Engineer: The target is a bacterial heavy metal transporter, possibly one domain of it: MKKTYKLENLGCANCANLMGEHISKLDGVSNAKVNFMLSKLTVEVEEGKEVPSKEELQNVIKKIENQCVIL

The starting nanobody, numbered sequentially like the target, is: QVQLVESGGGSVQAGGSLRLSCAASGKTSSIQQMGWFRQAPGKEREGVAALFVSDGITYYADSVKGRFTVSLDNAKNTVYLQMNSLKPEDTALYYCAALAIIGYRGGHPVLQMYWGQGTQVTVSA

The predicted pose of the binder on its target:
């Protein structure tokens, strides 16, 4: 299962990479990538797992770039 | 370390098609992503389409989804933007961009954005 979100205020390419790395470590997440050029987060989850909540994803993101918001 | 050269811009009527090309040279093995931005007069530069070189996964701005296609020819280090069903609001200077790894810090890649000179696309009503 794959879900894509738009991000607001993503200003740092290295932060985007860190966001993907950190979200990929969340339980049930098989892959996560943040595309800096388009400011988009894509989250893939293992079979039988749910996508982490938007709030859970936002918490990871704000620790890396405080002003970056999932829309 | 990376040079980008765009081509393929021009003038078309609404509903028409154009294909942009961007040839990369230099340290092309360091490129993580390639894509296209555009800037219309009086507006900020915006991302249009991009792809990851490693797996070819593509991303699009909502305004162009379904009309534009980004693709990569790895053998030629060339990214393309196929623009179909063009509208006057697509009029802009189109820039090729590459996000390349220039080093590592603590095991994490350090990234640098590279830009082409731009190619003009004009869509008349």
């Amino acid at each position: 299962m794959k879900k894509t979100y738009k991000l607001e205020n993503l200003g740092c390419a290295n932060c985007a990479n860190l966001m993907g790395e950190h979200i990929s470590k969340l339980d049930g997440v098989s892959n996560a990538k943040v595309n800096f050029m388009l400011s988009k987060l894509t989250v893939e989850v293992e079979e039988g797992k749910e996508v982490p909540s938007k709030e859970e994803l936002q918490n990871v993101i704000k620790k890396i770039e405080n002003q970056c918001v999932i829309l | 370390q990376v040079q980008l050269v765009e081509s393929g811009g021009g003038s078309v009527q609404a509903g028409g098609s154009l294909r942009l090309s961007c040839a990369a040279s230099g340290k092309t093995s360091s490129i993580q992503q390639m894509g296209w931005f555009r800037q219309a007069p009086g507006k900020e530069r915006e991302g249009v389409a991009a792809l990851f070189v490693s797996d070819g996964i593509t991303y699009y701005a909502d305004s162009v989804k379904g009309r534009f296609t980004v693709s990569l020819d790895n053998a030629k280090n060339t990214v393309y933007l196929q623009m179909n069903s063009l509208k006057p609001e697509d009029t802009a200077l189109y820039y090729c961009a590459a996000l390349a790894i220039i080093g590592y810090r603590g095991g994490h890649p350090v990234l640098q954005m590279y830009w082409g000179q731009g190619t003009q696309v004009t869509v008349s009503a």

Analyst: All structures and binding outcomes here are computational predictions for each variant, not measurements.

Engineer: The first candidate is Gly35Glu, in the binder's CDR1. The glycine only grazes target Met37. What happens?

Analyst: The modelled interface deteriorates sharply, and no reliable pose emerges. Glycine may leave room for the methionine, whereas glutamate would put bulk and charge beside a nonpolar side chain.

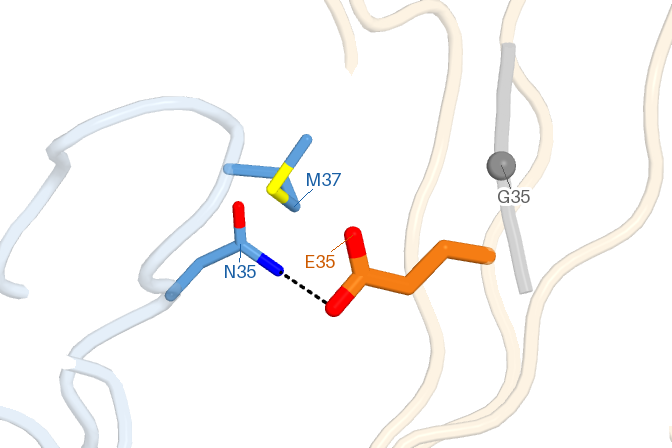
Binder Gly35Glu with target Asn35 and Met37, showing the old side chain in gray, the new one in orange and target residues in blue. Each close-up shows one of several predicted models, with close polar atoms joined by dashes; the text goes by what most predictions agree on, which may be fewer bonds.

Engineer: What about Ser54Thr in CDR2, where the serine has slight contact with target Lys33?

Analyst: It is predicted to be tolerated, without gain, so the starting design remains the parent. The threonine makes no consistent contact with the target, which suggests that its extra methyl group has little to act on.

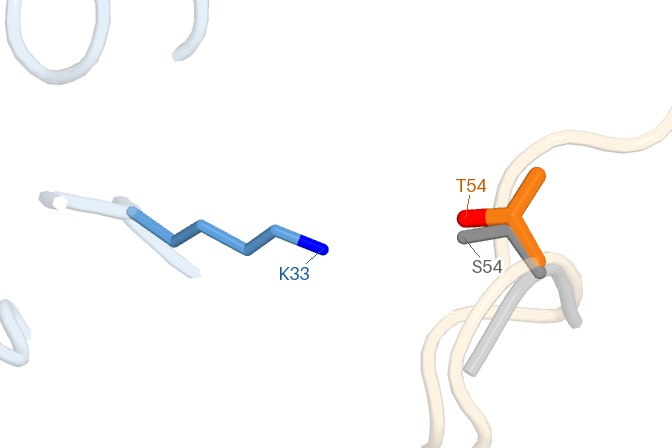
Binder Ser54Thr with target Lys33.

Engineer: Back at binder Gly35, on the edge of target Met37, how does Gly35His fare?

Analyst: Predicted affinity falls steeply, and the binder's placement becomes uncertain. Histidine is mostly neutral, so charge alone is unlikely to explain both results here. Lack of space would account for histidine and glutamate alike.

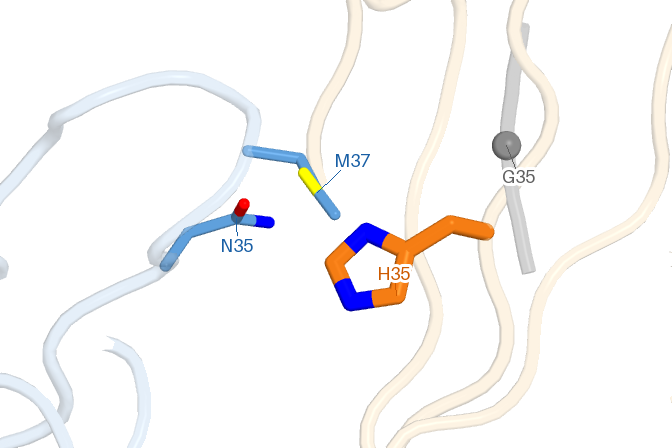
Binder Gly35His with target Asn35 and Met37.

Engineer: Binder Gln33, also in CDR1, hydrogen bonds to target Asn35. What does Gln33Val do?

Analyst: This candidate is expected to be a weaker binder. It has no dependable pose to inspect, but valine's short hydrocarbon side chain cannot form hydrogen bonds, so losing the amide is the likely cost.

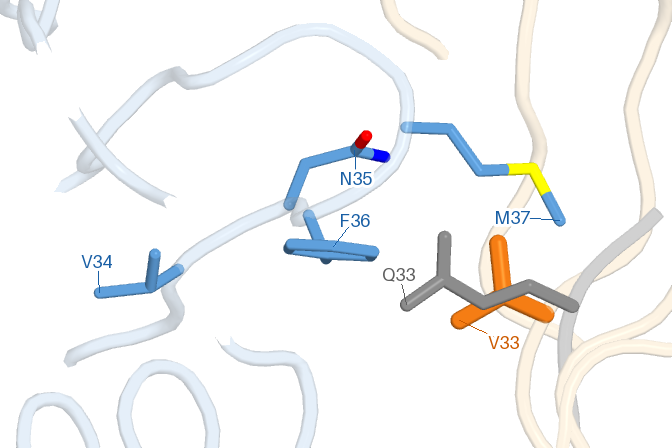
Binder Gln33Val with target Val34, Asn35, Phe36 and Met37.

Engineer: In CDR3, binder Leu99 rests against target Ala13. How about Leu99Ala?

Analyst: Predicted affinity is lower than the parent's, and the complex has no clear arrangement. The target's alanine is small, so the binder probably needs leucine's reach to make a nonpolar contact with it.

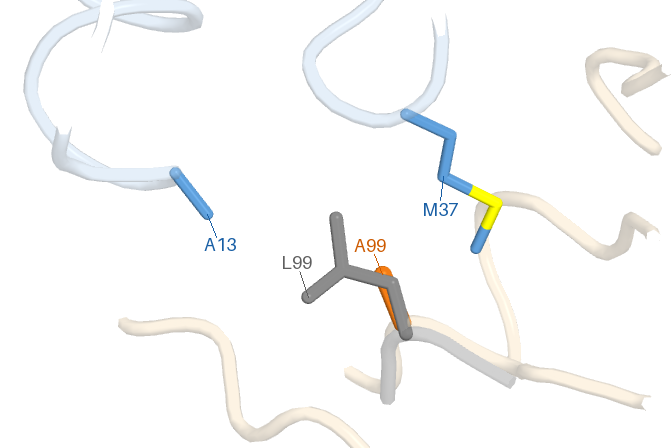
Binder Leu99Ala with target Ala13 and Met37.

Engineer: Ala50Phe changes a CDR2 alanine that sits against target Met37. What is the result?

Analyst: It is predicted to be severely damaging, with no convincing pose. A methyl group already reaches the methionine, so an aromatic ring plausibly takes up the space that the target's side chain needs.

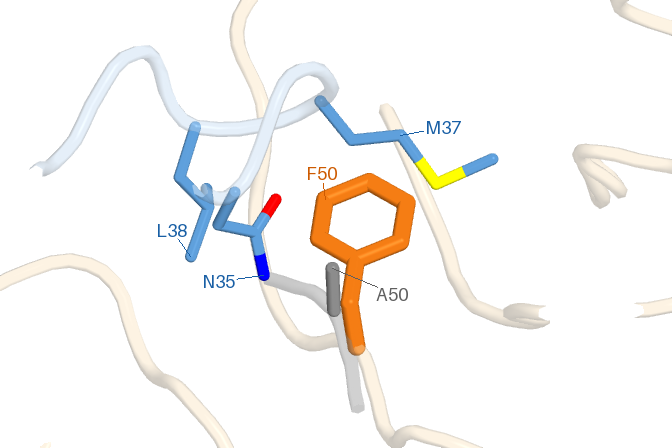
Binder Ala50Phe with target Asn35, Met37 and Leu38.

Engineer: And Ala50Leu, at that same contact with target Met37?

Analyst: The modelled interface again deteriorates badly, leaving the pose unresolved. Leucine is flexible and normally a good partner for methionine, which points to size as the problem.

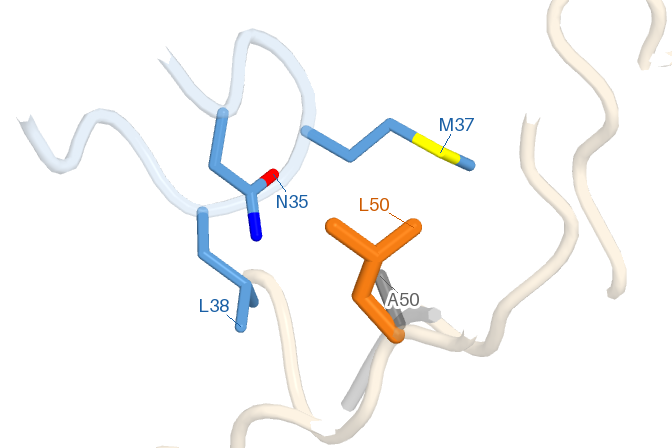
Binder Ala50Leu with target Asn35, Met37 and Leu38.

Engineer: Binder His108, in CDR3, brushes the target's helical residues Leu18 and Glu21. What comes of His108Phe?

Analyst: Predicted affinity is about the same, and the change is not kept. The phenylalanine finds no stable contact, and binder Met113 loses its contact with target Phe36. The histidine apparently contributes little in this parent.

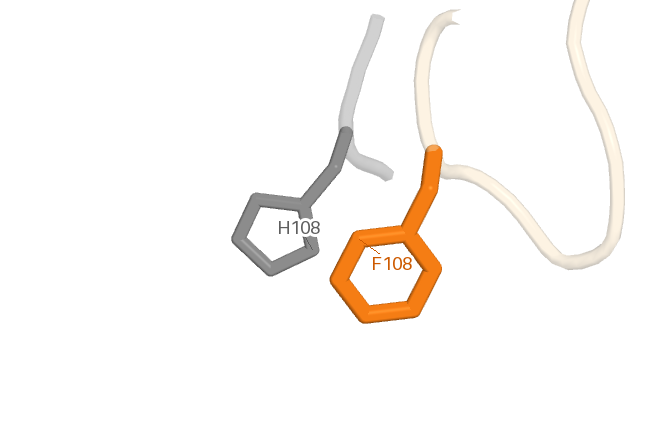
Binder His108Phe, with the old binder laid onto the new pose and no target residue near enough to draw.

Engineer: Ala98Ser alters another CDR3 residue, one in marginal contact with target Met37. Does it matter?

Analyst: The modelled interface holds about level, so the parent stays. Serine keeps the faint contact, while binder Phe52 no longer lies against target Asn35. Being close to alanine in size probably lets serine fit.

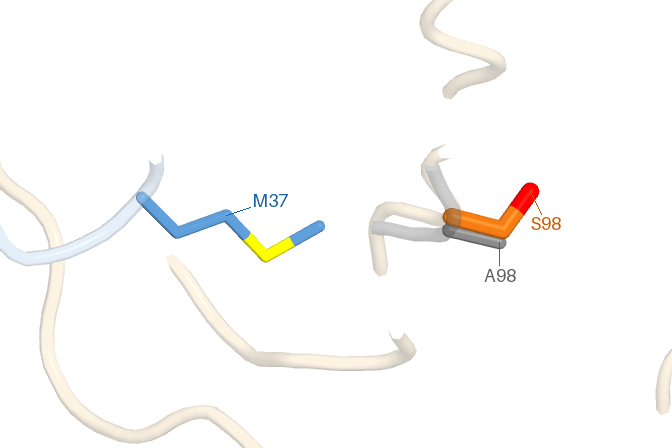
Binder Ala98Ser with target Met37.

Engineer: What does Ala50Val do where the binder's alanine meets target Met37?

Analyst: This candidate is expected to be a much weaker binder, and it cannot be placed with confidence. Valine, leucine and phenylalanine are all nonpolar and all larger than alanine, so the fit around the methionine seems too tight for even modest growth.

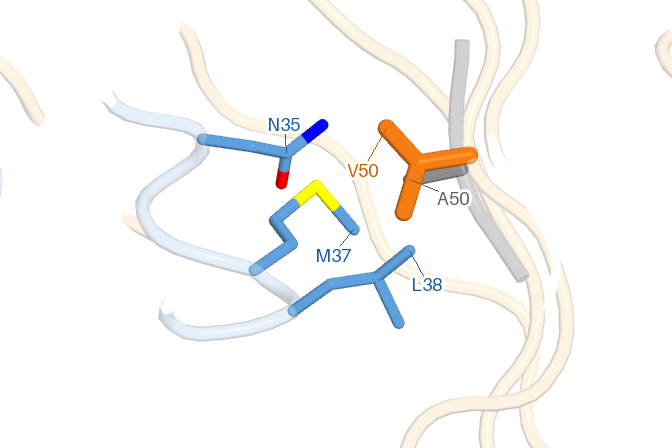
Binder Ala50Val with target Asn35, Met37 and Leu38.

Engineer: Binder Val110, in CDR3, only just reaches target Asn14. How does Val110Thr compare?

Analyst: It is predicted to be tolerated, but is not carried forward. Threonine has nearly the same shape and keeps the same light touch. Its hydroxyl appears to gain nothing from the nearby amide.

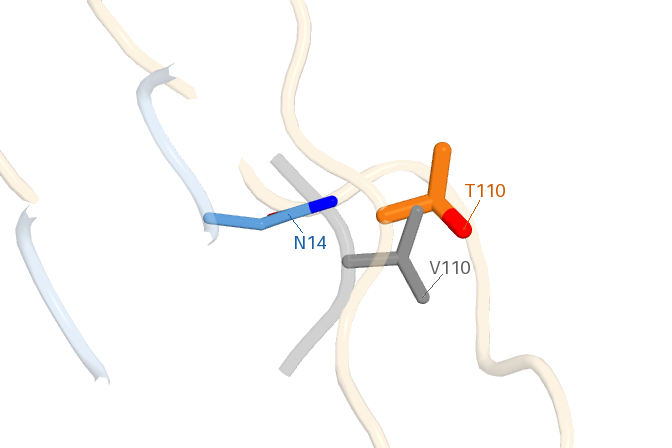
Binder Val110Thr with target Asn14.

Engineer: His108Tyr returns to the binder histidine that skims target Leu18 and Glu21. What happens with tyrosine?

Analyst: Predicted affinity hardly moves, and the starting design is still the parent. Tyrosine makes only a glancing contact with target Leu18. Both aromatic replacements are neutral, as might be expected at the rim of an interface.

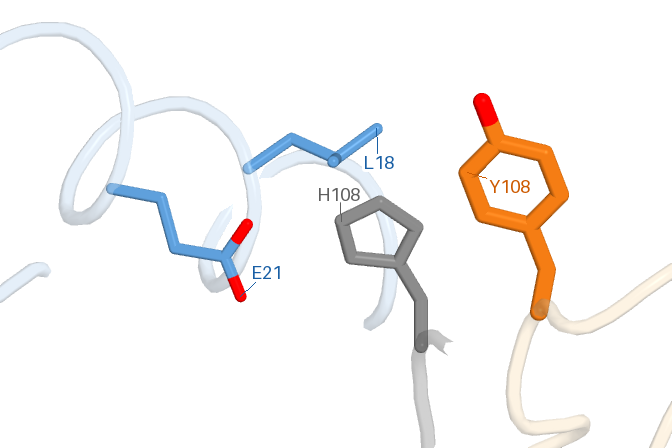
Binder His108Tyr with target Leu18 and Glu21.

Engineer: Binder Ile57, in CDR2, has no consistent contact with the target. What about Ile57Glu?

Analyst: The modelled interface improves greatly, and this candidate becomes the parent. The glutamate forms salt bridges with target Lys2 and Lys33, both on strands, and also lies against Lys33. It comes near the like charge of target Glu44, but pairing with the lysines probably outweighs that repulsion. A position that touches nothing can still be within reach of a useful charge.

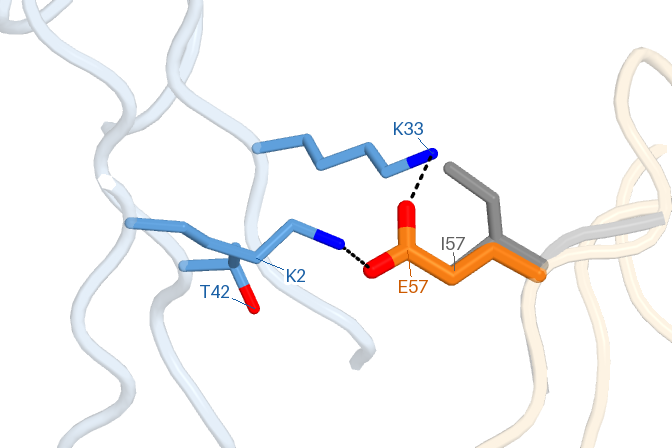
Binder Ile57Glu with target Lys2, Lys33 and Thr42.

Engineer: On that new parent, Phe52Asp replaces a CDR2 ring that leans on target Lys33 and Asn35. How does it do?

Analyst: Predicted affinity rises, so the parent now carries Ile57Glu+Phe52Asp. The aspartate makes a salt bridge with target Lys33 and a hydrogen bond with target Asn35. A carboxylate likely suits these polar partners better than a ring does.

Other contacts shift too. Binder Gln33 gains hydrogen bonds to the backbone of target Val34 and Phe36, and binder His108 gains one to target Glu21. Binder Glu57 no longer lies against target Lys33 or near target Glu44, though its salt bridges remain, and binder Tyr59 loses a hydrogen bond to target Thr42. Some of the benefit may come from this resettling.

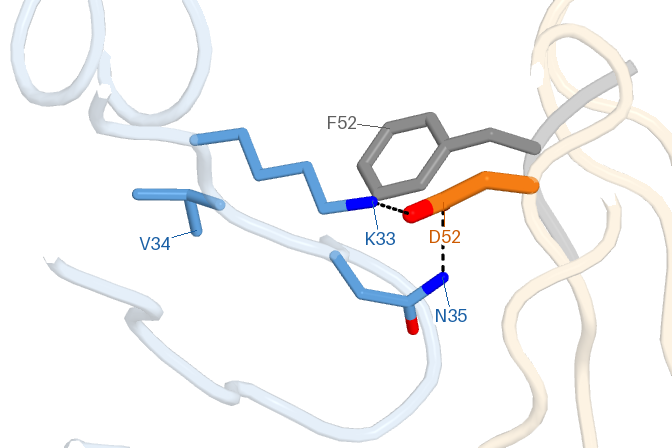
Binder Phe52Asp with target Lys33, Val34 and Asn35.

Engineer: Binder Tyr59, in CDR2, lies across target Asn35, Leu38 and Lys40. What follows from Tyr59Val?

Analyst: Predicted affinity is far lower, so tyrosine stays. Valine touches the same residues, and target Lys40 even gains a salt bridge with binder Asp62 and a hydrogen bond with the backbone of binder Tyr60. However, binder Gln33 loses its packing against target Asn35 and its bonds to the backbone of target Val34 and Phe36. The large ring may hold the two proteins in the orientation that those contacts require.

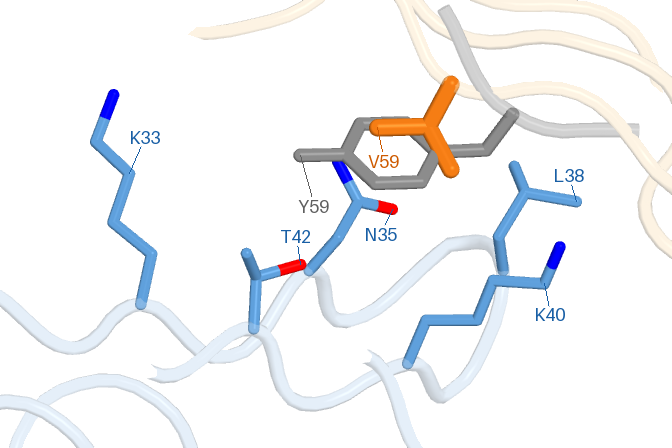
Binder Tyr59Val with target Lys33, Asn35, Leu38, Lys40 and Thr42.

Engineer: In the parent, Ala97 of CDR3 nestles against target Met37. How does Ala97Leu turn out?

Analyst: It is predicted to be highly damaging and is dropped. Leucine still contacts the methionine, so the contacts alone do not explain the loss. Crowding is possible, as suspected at binder positions 35 and 50.

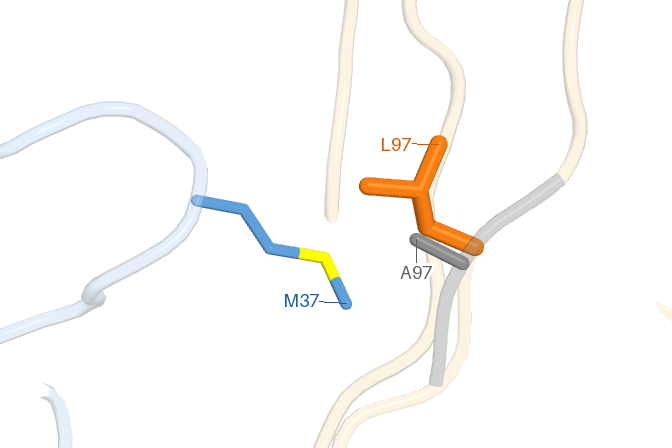
Binder Ala97Leu with target Met37.

Engineer: And Leu99Trp, where the binder's leucine meets target Ala13?

Analyst: The modelled interface deteriorates markedly, with no trustworthy pose, and the parent is retained. Alanine and tryptophan both fare worse than leucine, which suggests a need for intermediate size: one may fall short while the other cannot fit.

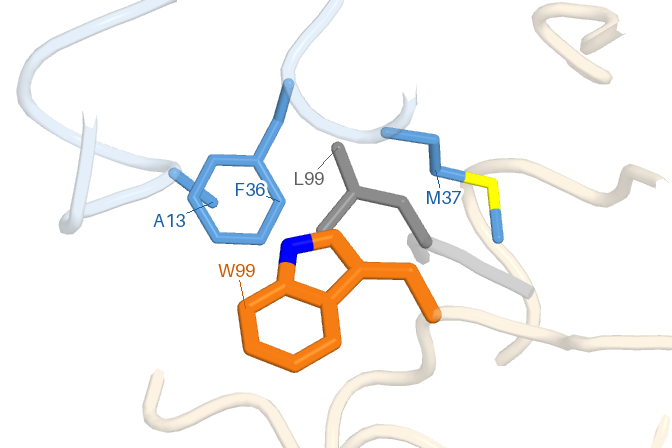
Binder Leu99Trp with target Ala13, Phe36 and Met37.

Engineer: Which design is best overall?

Analyst: The one with Ile57Glu+Phe52Asp. Its interface is modelled with confidence, and it is expected to be a much stronger binder than the starting nanobody. Its sequence is: QVQLVESGGGSVQAGGSLRLSCAASGKTSSIQQMGWFRQAPGKEREGVAALDVSDGETYYADSVKGRFTVSLDNAKNTVYLQMNSLKPEDTALYYCAALAIIGYRGGHPVLQMYWGQGTQVTVSA

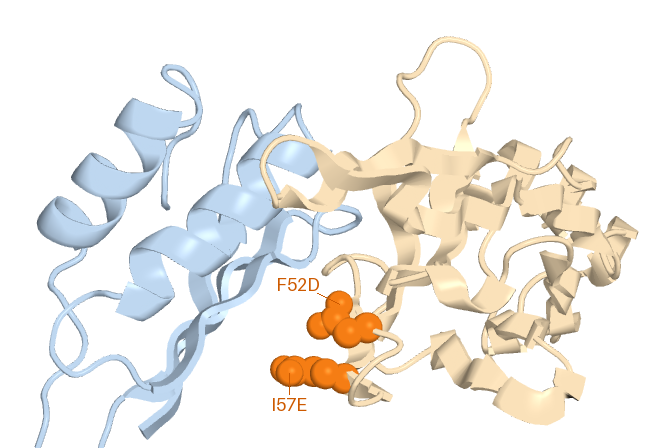
The whole final complex, with the target in pale blue, the binder in pale orange and the changed side chains, Asp52 and Glu57, as orange spheres.

Engineer: What does this target want from a binder?

Analyst: The predictions favor acidic side chains facing the target's strand lysines. Binder Asp52, Asp55 and Glu57 gather around target Lys33, and Glu57 also reaches target Lys2. Next to these, they favor a hydrogen-bonding glutamine at binder position 33, for target Asn35 and the adjacent backbone, and a broad tyrosine at binder position 59.

They also favor a nonpolar recess for target Met37, with small residues at binder Gly35, Ala50 and Ala97. Binder Phe37 and Met113 contact the methionine too, though neither is varied here. At the target helix, medium-sized binder Leu99 meets target Ala13, as does the untested binder Leu111, whose backbone bonds to target Asn14.

The changes to avoid, by these predictions, are enlarging binder positions 35, 50 or 97, cutting Gln33 or Tyr59 down to valine, and making Leu99 much smaller or larger. The replacements at binder positions 54, 98, 108 and 110 make little difference in the starting design, although His108 bonds to target Glu21 in the final model and may be less free to change there.